# Recognition of a hemerythrin-like protein by a nanobody

The target is a hemerythrin-like metal-binding protein from Terriglobia, or possibly one domain of it.

Target sequence: MTDMPLFKWTKAHAVFVNEVDAQHQNLFRMADELHRAILGGADTARTLELLKALIAAAEDHFTYEERLMRASEYAAYPWHKQQHDTVRKRAAQFVPRIESGEGEAAILLLEFLSGWLKDHTSLTDRMLGAHLRNYYRLRSLAS

Starting nanobody sequence: DVQLVESGGGLVQPGGSLRLSCAASESISNFFSLAWYRQGPGEQRELVAVIYKGKKPYYADSVKGRFTISRDNAKNMVYLLMSNLRPEDTAVYYCNRMKRGPWGQGTQVTVSS

Backbone model:
Amino acid sequence: MTDMPLFKWTKAHAVFVNEVDAQHQNLFRMADELHRAILGGADTARTLELLKALIAAAEDHFTYEERLMRASEYAAYPWHKQQHDTVRKRAAQFVPRIESGEGEAAILLLEFLSGWLKDHTSLTDRMLGAHLRNYYRLRSLAS
Amino acid sequence: DVQLVESGGGLVQPGGSLRLSCAASESISNFFSLAWYRQGPGEQRELVAVIYKGKKPYYADSVKGRFTISRDNAKNMVYLLMSNLRPEDTAVYYCNRMKRGPWGQGTQVTVSS
Repeated sequence: MTDMPLFKWTKAHAVFVNEVDAQHQNLFRMADELHRAILGGADTARTLELLKALIAAAEDHFTYEERLMRASEYAAYPWHKQQHDTVRKRAAQFVPRIESGEGEAAILLLEFLSGWLKDHTSLTDRMLGAHLRNYYRLRSLAS
Repeated sequence: DVQLVESGGGLVQPGGSLRLSCAASESISNFFSLAWYRQGPGEQRELVAVIYKGKKPYYADSVKGRFTISRDNAKNMVYLLMSNLRPEDTAVYYCNRMKRGPWGQGTQVTVSS
């Protein structure tokens, strides 16, 4: 079935940590808004406004996860942070490309976002979610 | 460079139907997106429909419910089925990877009585 929207959070994306899932839902919503603005012919200023808001939300999300990883002594923290740093760098590179009026920048951005959100929720954060759920369960038992 | 060659345009009366075809010079199975655009007289080129790999198609509001985009990966073809055509649909129609890569010659669609 190929009728799913380009950016839509579903239960299949869940990592079952409430705040992480809420932040993921918000990132998908913002990506969808950006996608529809681009399809509707948004100018450079509007596209940049939406992109910068998405980058800021992604930064807040990465910072939140990194705090949780450190607080829970997540063994894969260095690898996971490296994934975040790669995305931070790549996402930031789209800002000047769109500012300069590069005609292909918007579609390349959509392609990047589609791949990133899929990868982020399917492996990287699923591993973290499992770790965090176990960490909270063990602390609950010890209290 | 991927070449995309449009065909199937023509003269049709209002309310009529037409199917446009877009032939690709290499495999389209891994392309992120393929789209139809159109440019009417004195107008800027505008998006008509886009199909993403593994995702539902999207349509401009002006054609939603009347046009259907589809792809056939085995034949390296993209199609635009246009129904209930109106004079304002008159344009040169282009197939492209959403402004990625060069534009083809297009195919003229003229809707007139």

The site combines the target's N-terminal loop, including M4, P5 and L6, with helices bearing H35, L39, I107 and L110. The acidic E104 and E111 accompany this largely nonpolar surface. All structures and binding outcomes described here are computed, and none comes from an assay.

Residues are numbered sequentially along each chain, without an antibody numbering scheme. Mutations are always in the binder and are made on the best design so far, called the template.

## 1. F32W/K56N

Binder F32, in CDR1, lies against target L6, I107, L110, E111 and S114. K56, in CDR2, contacts target D3, M4 and P5 and shares a backbone hydrogen bond with M4.

The verdict on F32W/K56N is reduced predicted binding, so the starting design remains the template. The binder shifts: W32 loses I107 and S114, N56 keeps only packing against M4, and binder Y58 loses its hydrogen bond to target L6. The larger indole may fit poorly, although either mutation could cause the movement.

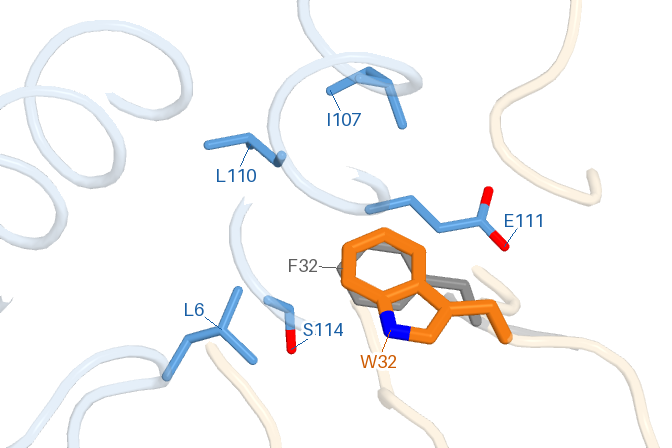
F32W beside target L6, I107, L110, E111 and S114, with the old side chain gray, the new one orange and target residues blue. Only one of the repeated predictions is pictured each time, with dashes for its possible hydrogen bonds; the discussion ignores those that don't recur across predictions.

## 2. F32I/Y58R

Binder F32 covers the patch around target L6 and L110. Y58, in CDR2, rests on target H35 and L39 and hydrogen-bonds to the L6 backbone.

For F32I/Y58R, the predicted outcome is a large loss of affinity. No reliable bound arrangement emerges, and the template stands. Removing two aromatic rings plausibly costs too much packing surface.

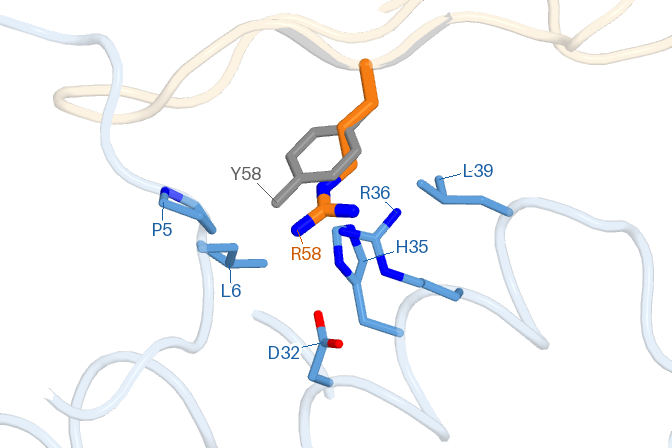
Y58R overlaid on the template pose, near target L6, H35 and L39.

## 3. K56I/M98D

Binder K56 runs along the target's N-terminal loop, while M98, in CDR3, touches target I107.

Benchmarked against the template, K56I/M98D ranks far lower for predicted binding and is dropped. Its placement is uncertain. A carboxylate beside I107 would be costly to desolvate, and β-branched isoleucine might disturb the backbone pairing with target M4.

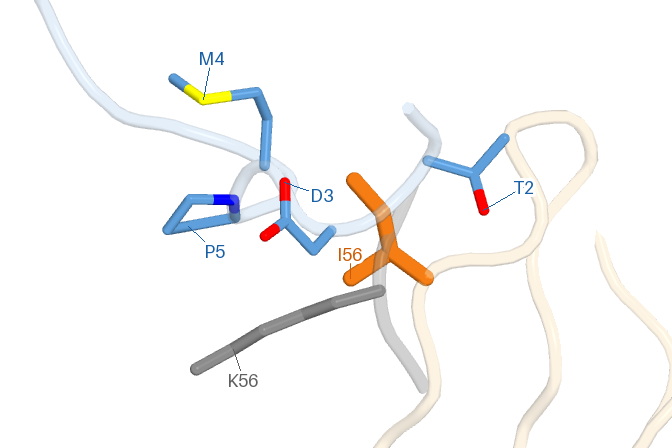
K56I overlaid on the template pose, near target T2, D3, M4 and P5.

## 4. F32W/R100Y

Binder F32 and the CDR3 residue R100 both meet target E111, the first by packing and the second through a salt bridge. R100 also lies against target E104.

Computationally, the binder carrying F32W/R100Y binds much less favorably than the template, which is kept. Unlike mutant 1, which shares W32, it has no dependable pose. Tyrosine at 100 may therefore add a penalty of its own.

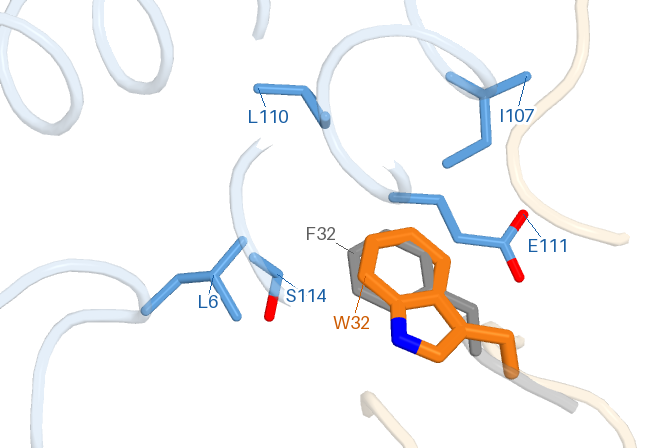
F32W with target L6, I107, L110, E111 and S114.

## 5. S33L/G54R

Both original residues make marginal contacts: S33, in CDR1, grazes target I107, and G54, in CDR2, grazes target T2.

On this prediction, S33L/G54R may well bind more tightly than the template, and it becomes the new template. L33 only brushes target H35 and L110, and R54 finds no lasting partner, so their own contacts do not explain the gain.

The binder does shift, however. Its framework Y37 gains a hydrogen bond to the target L39 backbone, while its Y52 and Y58 gain packing on target P5 and M4, respectively. Some contacts lapse, including that of binder F32 with target S114. The benefit may come from this new seating.

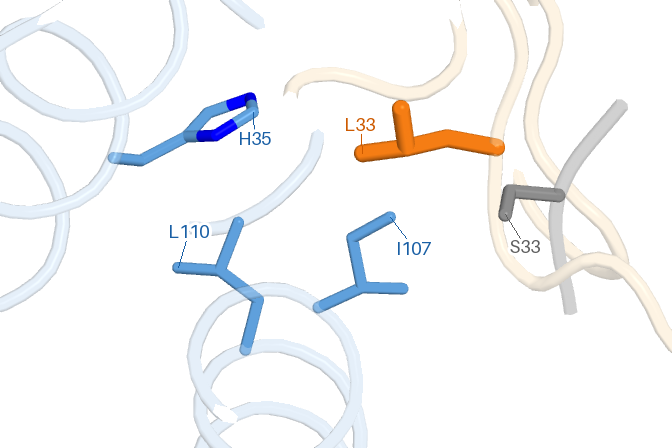
S33L with target H35, I107 and L110.

## 6. F32N/K55M

Binder F32 now contacts target L6, I107, L110 and E111. K55, in CDR2, also leans on L6.

If the binder takes on F32N/K55M, its engagement is expected to be severely impaired, so the template is unchanged. The mutant cannot be placed with confidence. Methionine could plausibly mimic lysine's aliphatic stem, which makes the small, polar N32 the likelier cause.

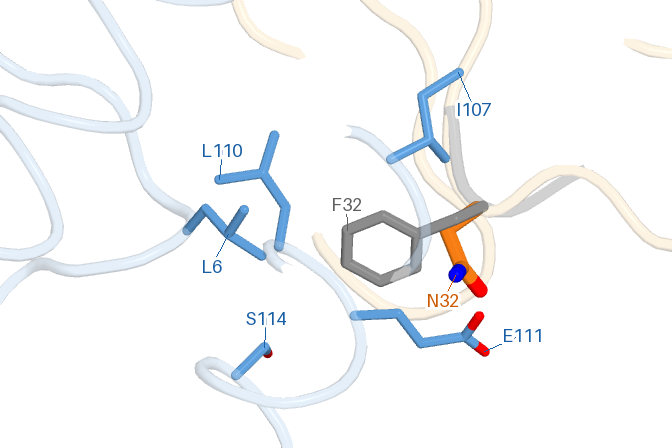
F32N overlaid on the template pose, near target L6, I107, L110 and E111.

## 7. L33G/R100K

Binder L33 lightly touches target H35 and L110, and R100 now rests against target G41.

The verdict on L33G/R100K is sharply reduced predicted binding, with no well-defined complex, and neither mutation is kept. Lysine preserves the charge at 100, whereas glycine removes a side chain and may loosen CDR1. The pair does not separate these effects.

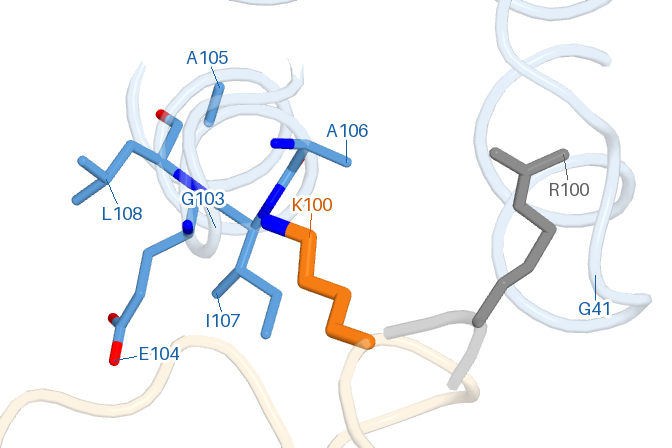
R100K overlaid on the template pose, near target G41, G103, E104 and I107.

## 8. Y52K/R97Y

Binder Y52, in CDR2, sits against target P5, L6 and H35 and hydrogen-bonds to H35. R97, in CDR3, forms a salt bridge with target E104.

For Y52K/R97Y, the predicted outcome is a steep fall in affinity, and the template stays. No trustworthy pose is available, but losing a fitted ring and a charge pair together is a reasonable explanation.

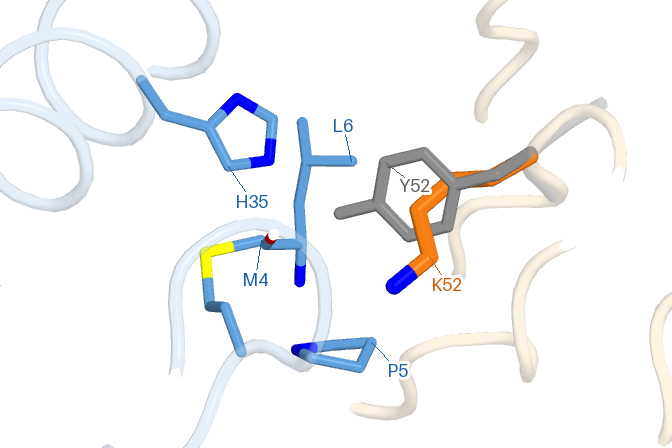
Y52K overlaid on the template pose, near target M4, P5, L6 and H35.

## 9. F32E/Y52E

The binder's F32 and Y52 both touch target L6, with F32 extending to target L110 and E111, and Y52 to H35.

Against the template, F32E/Y52E ranks far lower for computed binding and is set aside without a settled pose. Carboxylates probably suit this surface poorly, since they would face nonpolar side chains and, at position 32, the like charge of E111.

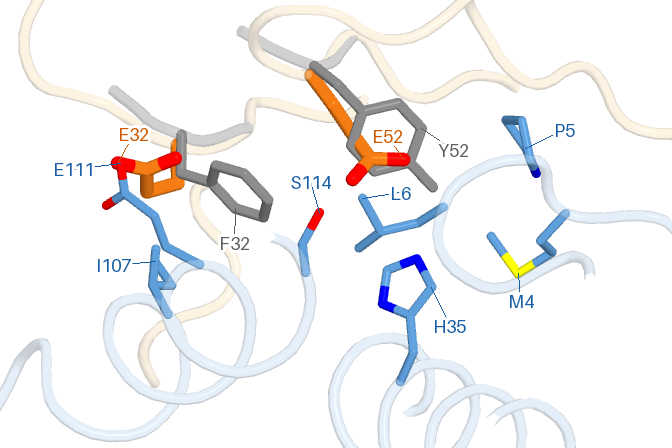
Y52E and F32E overlaid on the template pose, near target L6, H35, I107 and E111.

## 10. Y58W/R100T

In the template, binder Y58 lies on target M4 and P5, and R100 on target G41.

Computationally, the binder carrying Y58W/R100T binds more favorably than the template and replaces it. W58 retains M4 and P5 and adds a hydrogen bond to the target T2 backbone. T100 nestles against target G103, and their backbones hydrogen-bond. Binder K99 gains contact with target E104, while M98 loses target I38.

The indole offers a broad face and an NH donor to the N-terminal loop, and the shorter threonine may let CDR3 approach G103 more closely. Either or both could supply the gain.

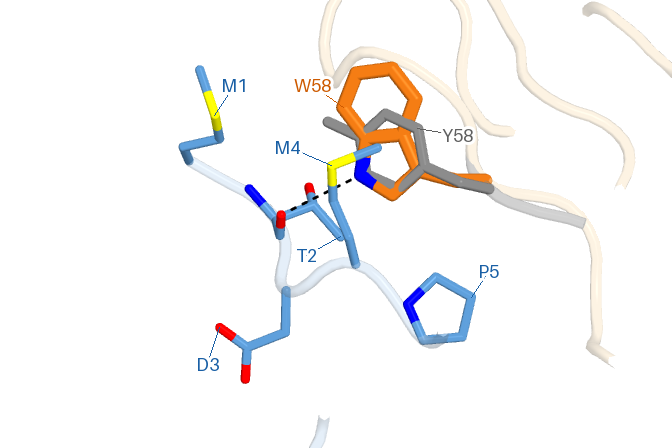
Y58W with target M1, T2, D3, M4 and P5.

## 11. Y52F/K56N

Binder Y52 still contacts target P5 and L6 and hydrogen-bonds to H35. K56 now only skims P5.

On this prediction, Y52F/K56N may well bind far less tightly than the template, which is retained. No convincing complex results. Phenylalanine lacks only the hydroxyl, suggesting that the bond to H35 matters. However, K56N also appears in the unfavorable mutant 1 and may share responsibility.

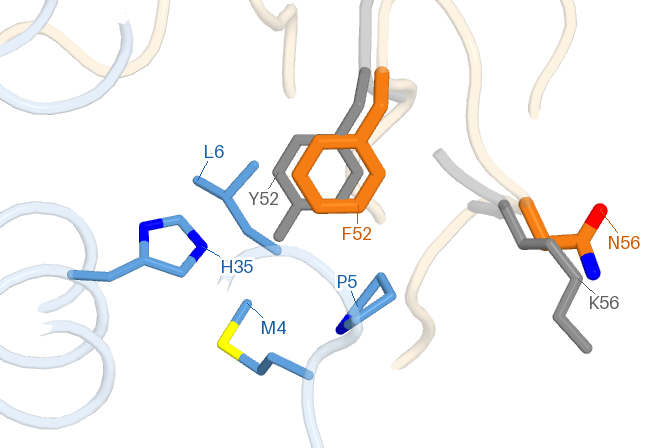
Y52F and K56N overlaid on the template pose, near target M4, P5, L6 and H35.

## 12. R97S/K99H

Both binder residues engage target E104, R97 by a salt bridge and K99 by packing.

If the binder takes on R97S/K99H, its modelled engagement is greatly impaired, and the template holds. The bound geometry is unresolved. Serine and a mostly neutral histidine presumably fail to replace the positive charge that complements E104.

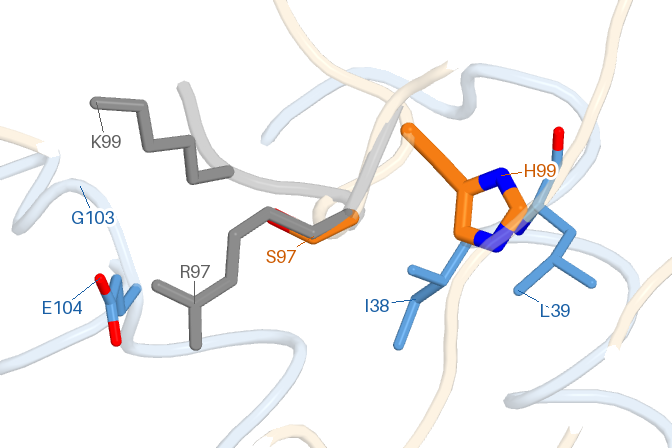
K99H and R97S overlaid on the template pose, near target I38, L39, G103 and E104.

## 13. L33I/W58Y

Binder L33 now packs against target L39 and I107. W58 covers target M4 and P5 and bonds to the T2 backbone.

The verdict on L33I/W58Y is reduced predicted binding, and the pair is discarded. I33 keeps I107 but loses L39, while Y58 keeps its packing but lacks the hydrogen bond. CDR3 also loses the contacts of K99 and T100 with target E104 and G103. Leucine's shape and tryptophan's reach may both help to seat the binder.

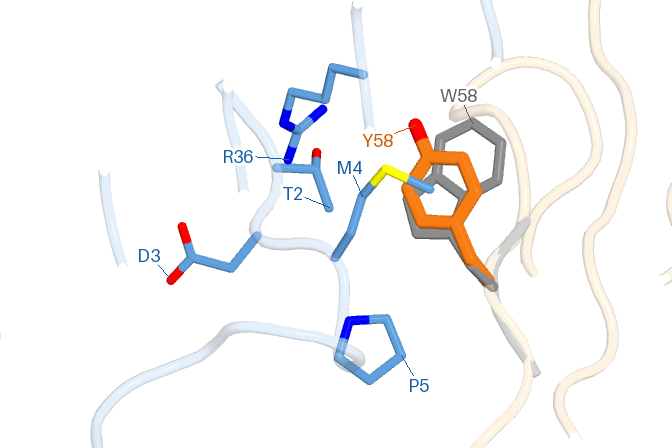
W58Y with target T2, D3, M4, P5 and R36.

## 14. L33V/K99T

Binder L33 spans target L39 and I107, and K99 lies alongside target E104.

For L33V/K99T, the predicted outcome is a large loss of affinity, leaving the template in place. V33 scarcely reaches I107, T99 has no persistent contact, and binder T100 parts from target G103. Both replacements are shorter and β-branched, and probably cannot cross the gaps their predecessors fill.

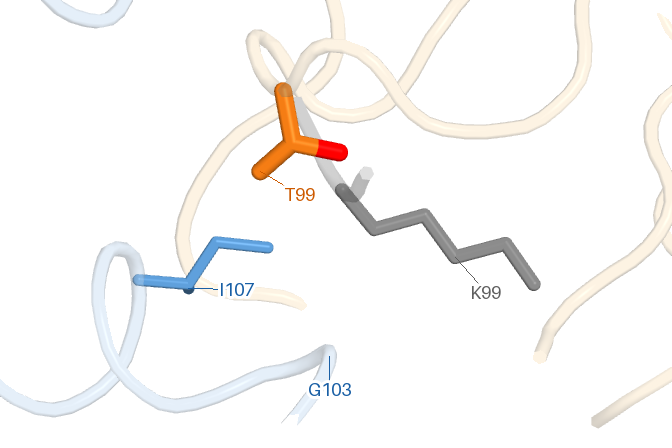
K99T near target G103 and I107, with the template overlaid on the mutant's pose.

## 15. F32L/K55G

Binder F32 contacts target L6, I107, L110, E111 and S114, while K55 rests on target P5 and L6.

Benchmarked against the template, F32L/K55G ranks lower for predicted binding and is not adopted. L32 loses I107 and S114, and G55 makes no stable contact. Binder K99 moves from target E104 to G41, M98 leaves target L39, and T100 loses its bond to target G103. Leucine seems only a partial substitute for the ring, and glycine cannot supply lysine's packing.

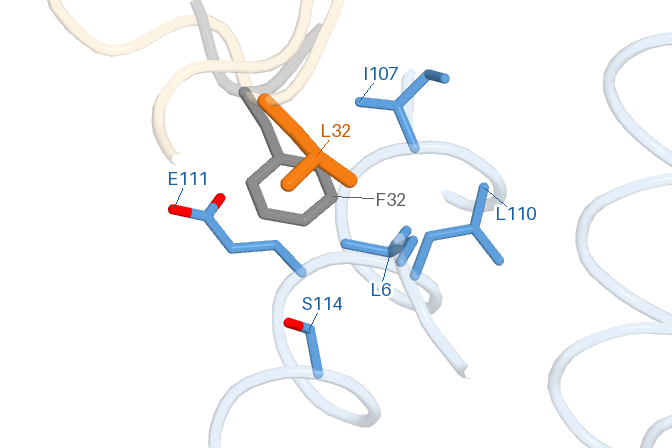
F32L with target L6, I107, L110, E111 and S114.

## The resulting design

The best design is mutant 10, which carries S33L/G54R/Y58W/R100T. Its predicted binding is far better than that of the start, and its interface is modelled with confidence.

Final sequence: DVQLVESGGGLVQPGGSLRLSCAASESISNFFLLAWYRQGPGEQRELVAVIYKRKKPWYADSVKGRFTISRDNAKNMVYLLMSNLRPEDTAVYYCNRMKTGPWGQGTQVTVSS

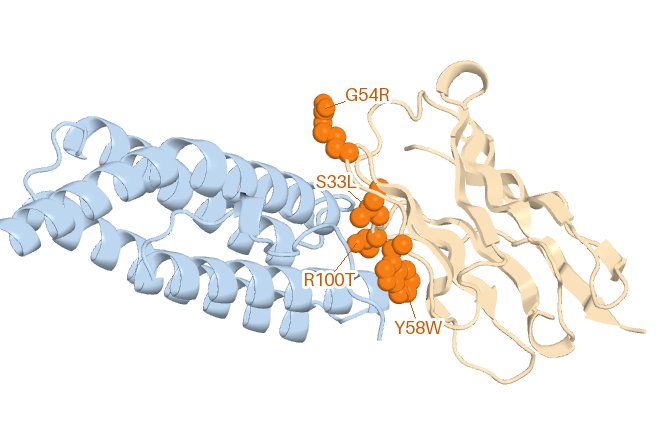
The final complex, with the target pale blue, the binder pale orange and the side chains of S33L/G54R/Y58W/R100T as orange spheres.

## What the target asks of a binder

Because every mutant changes two residues, preferences at single positions are inferences. In CDR1, the predictions favor phenylalanine at 32 over target L6, I107 and L110, and leucine at 33 between target L39 and I107. Binder L47, V50 and M98 also surround L39, and Y37 bonds to its backbone.

In CDR2, they favor aromatic residues that also form hydrogen bonds: tyrosine at 52 for target H35, and tryptophan at 58 for the N-terminal loop, where binder K55 adds packing. R54 is carried along without an evident contact. In CDR3, they favor positive side chains at 97 and 99 beside target E104, and a compact threonine at 100 against target G103.

The predictions disfavor pairs that put charged or small polar residues in place of the aromatic rings, introduce aspartate at 98, shorten or β-branch residue 33, or strip positive charge from around target E104. Size alone is no guide: tryptophan accompanies a predicted gain at 58 and predicted losses at 32.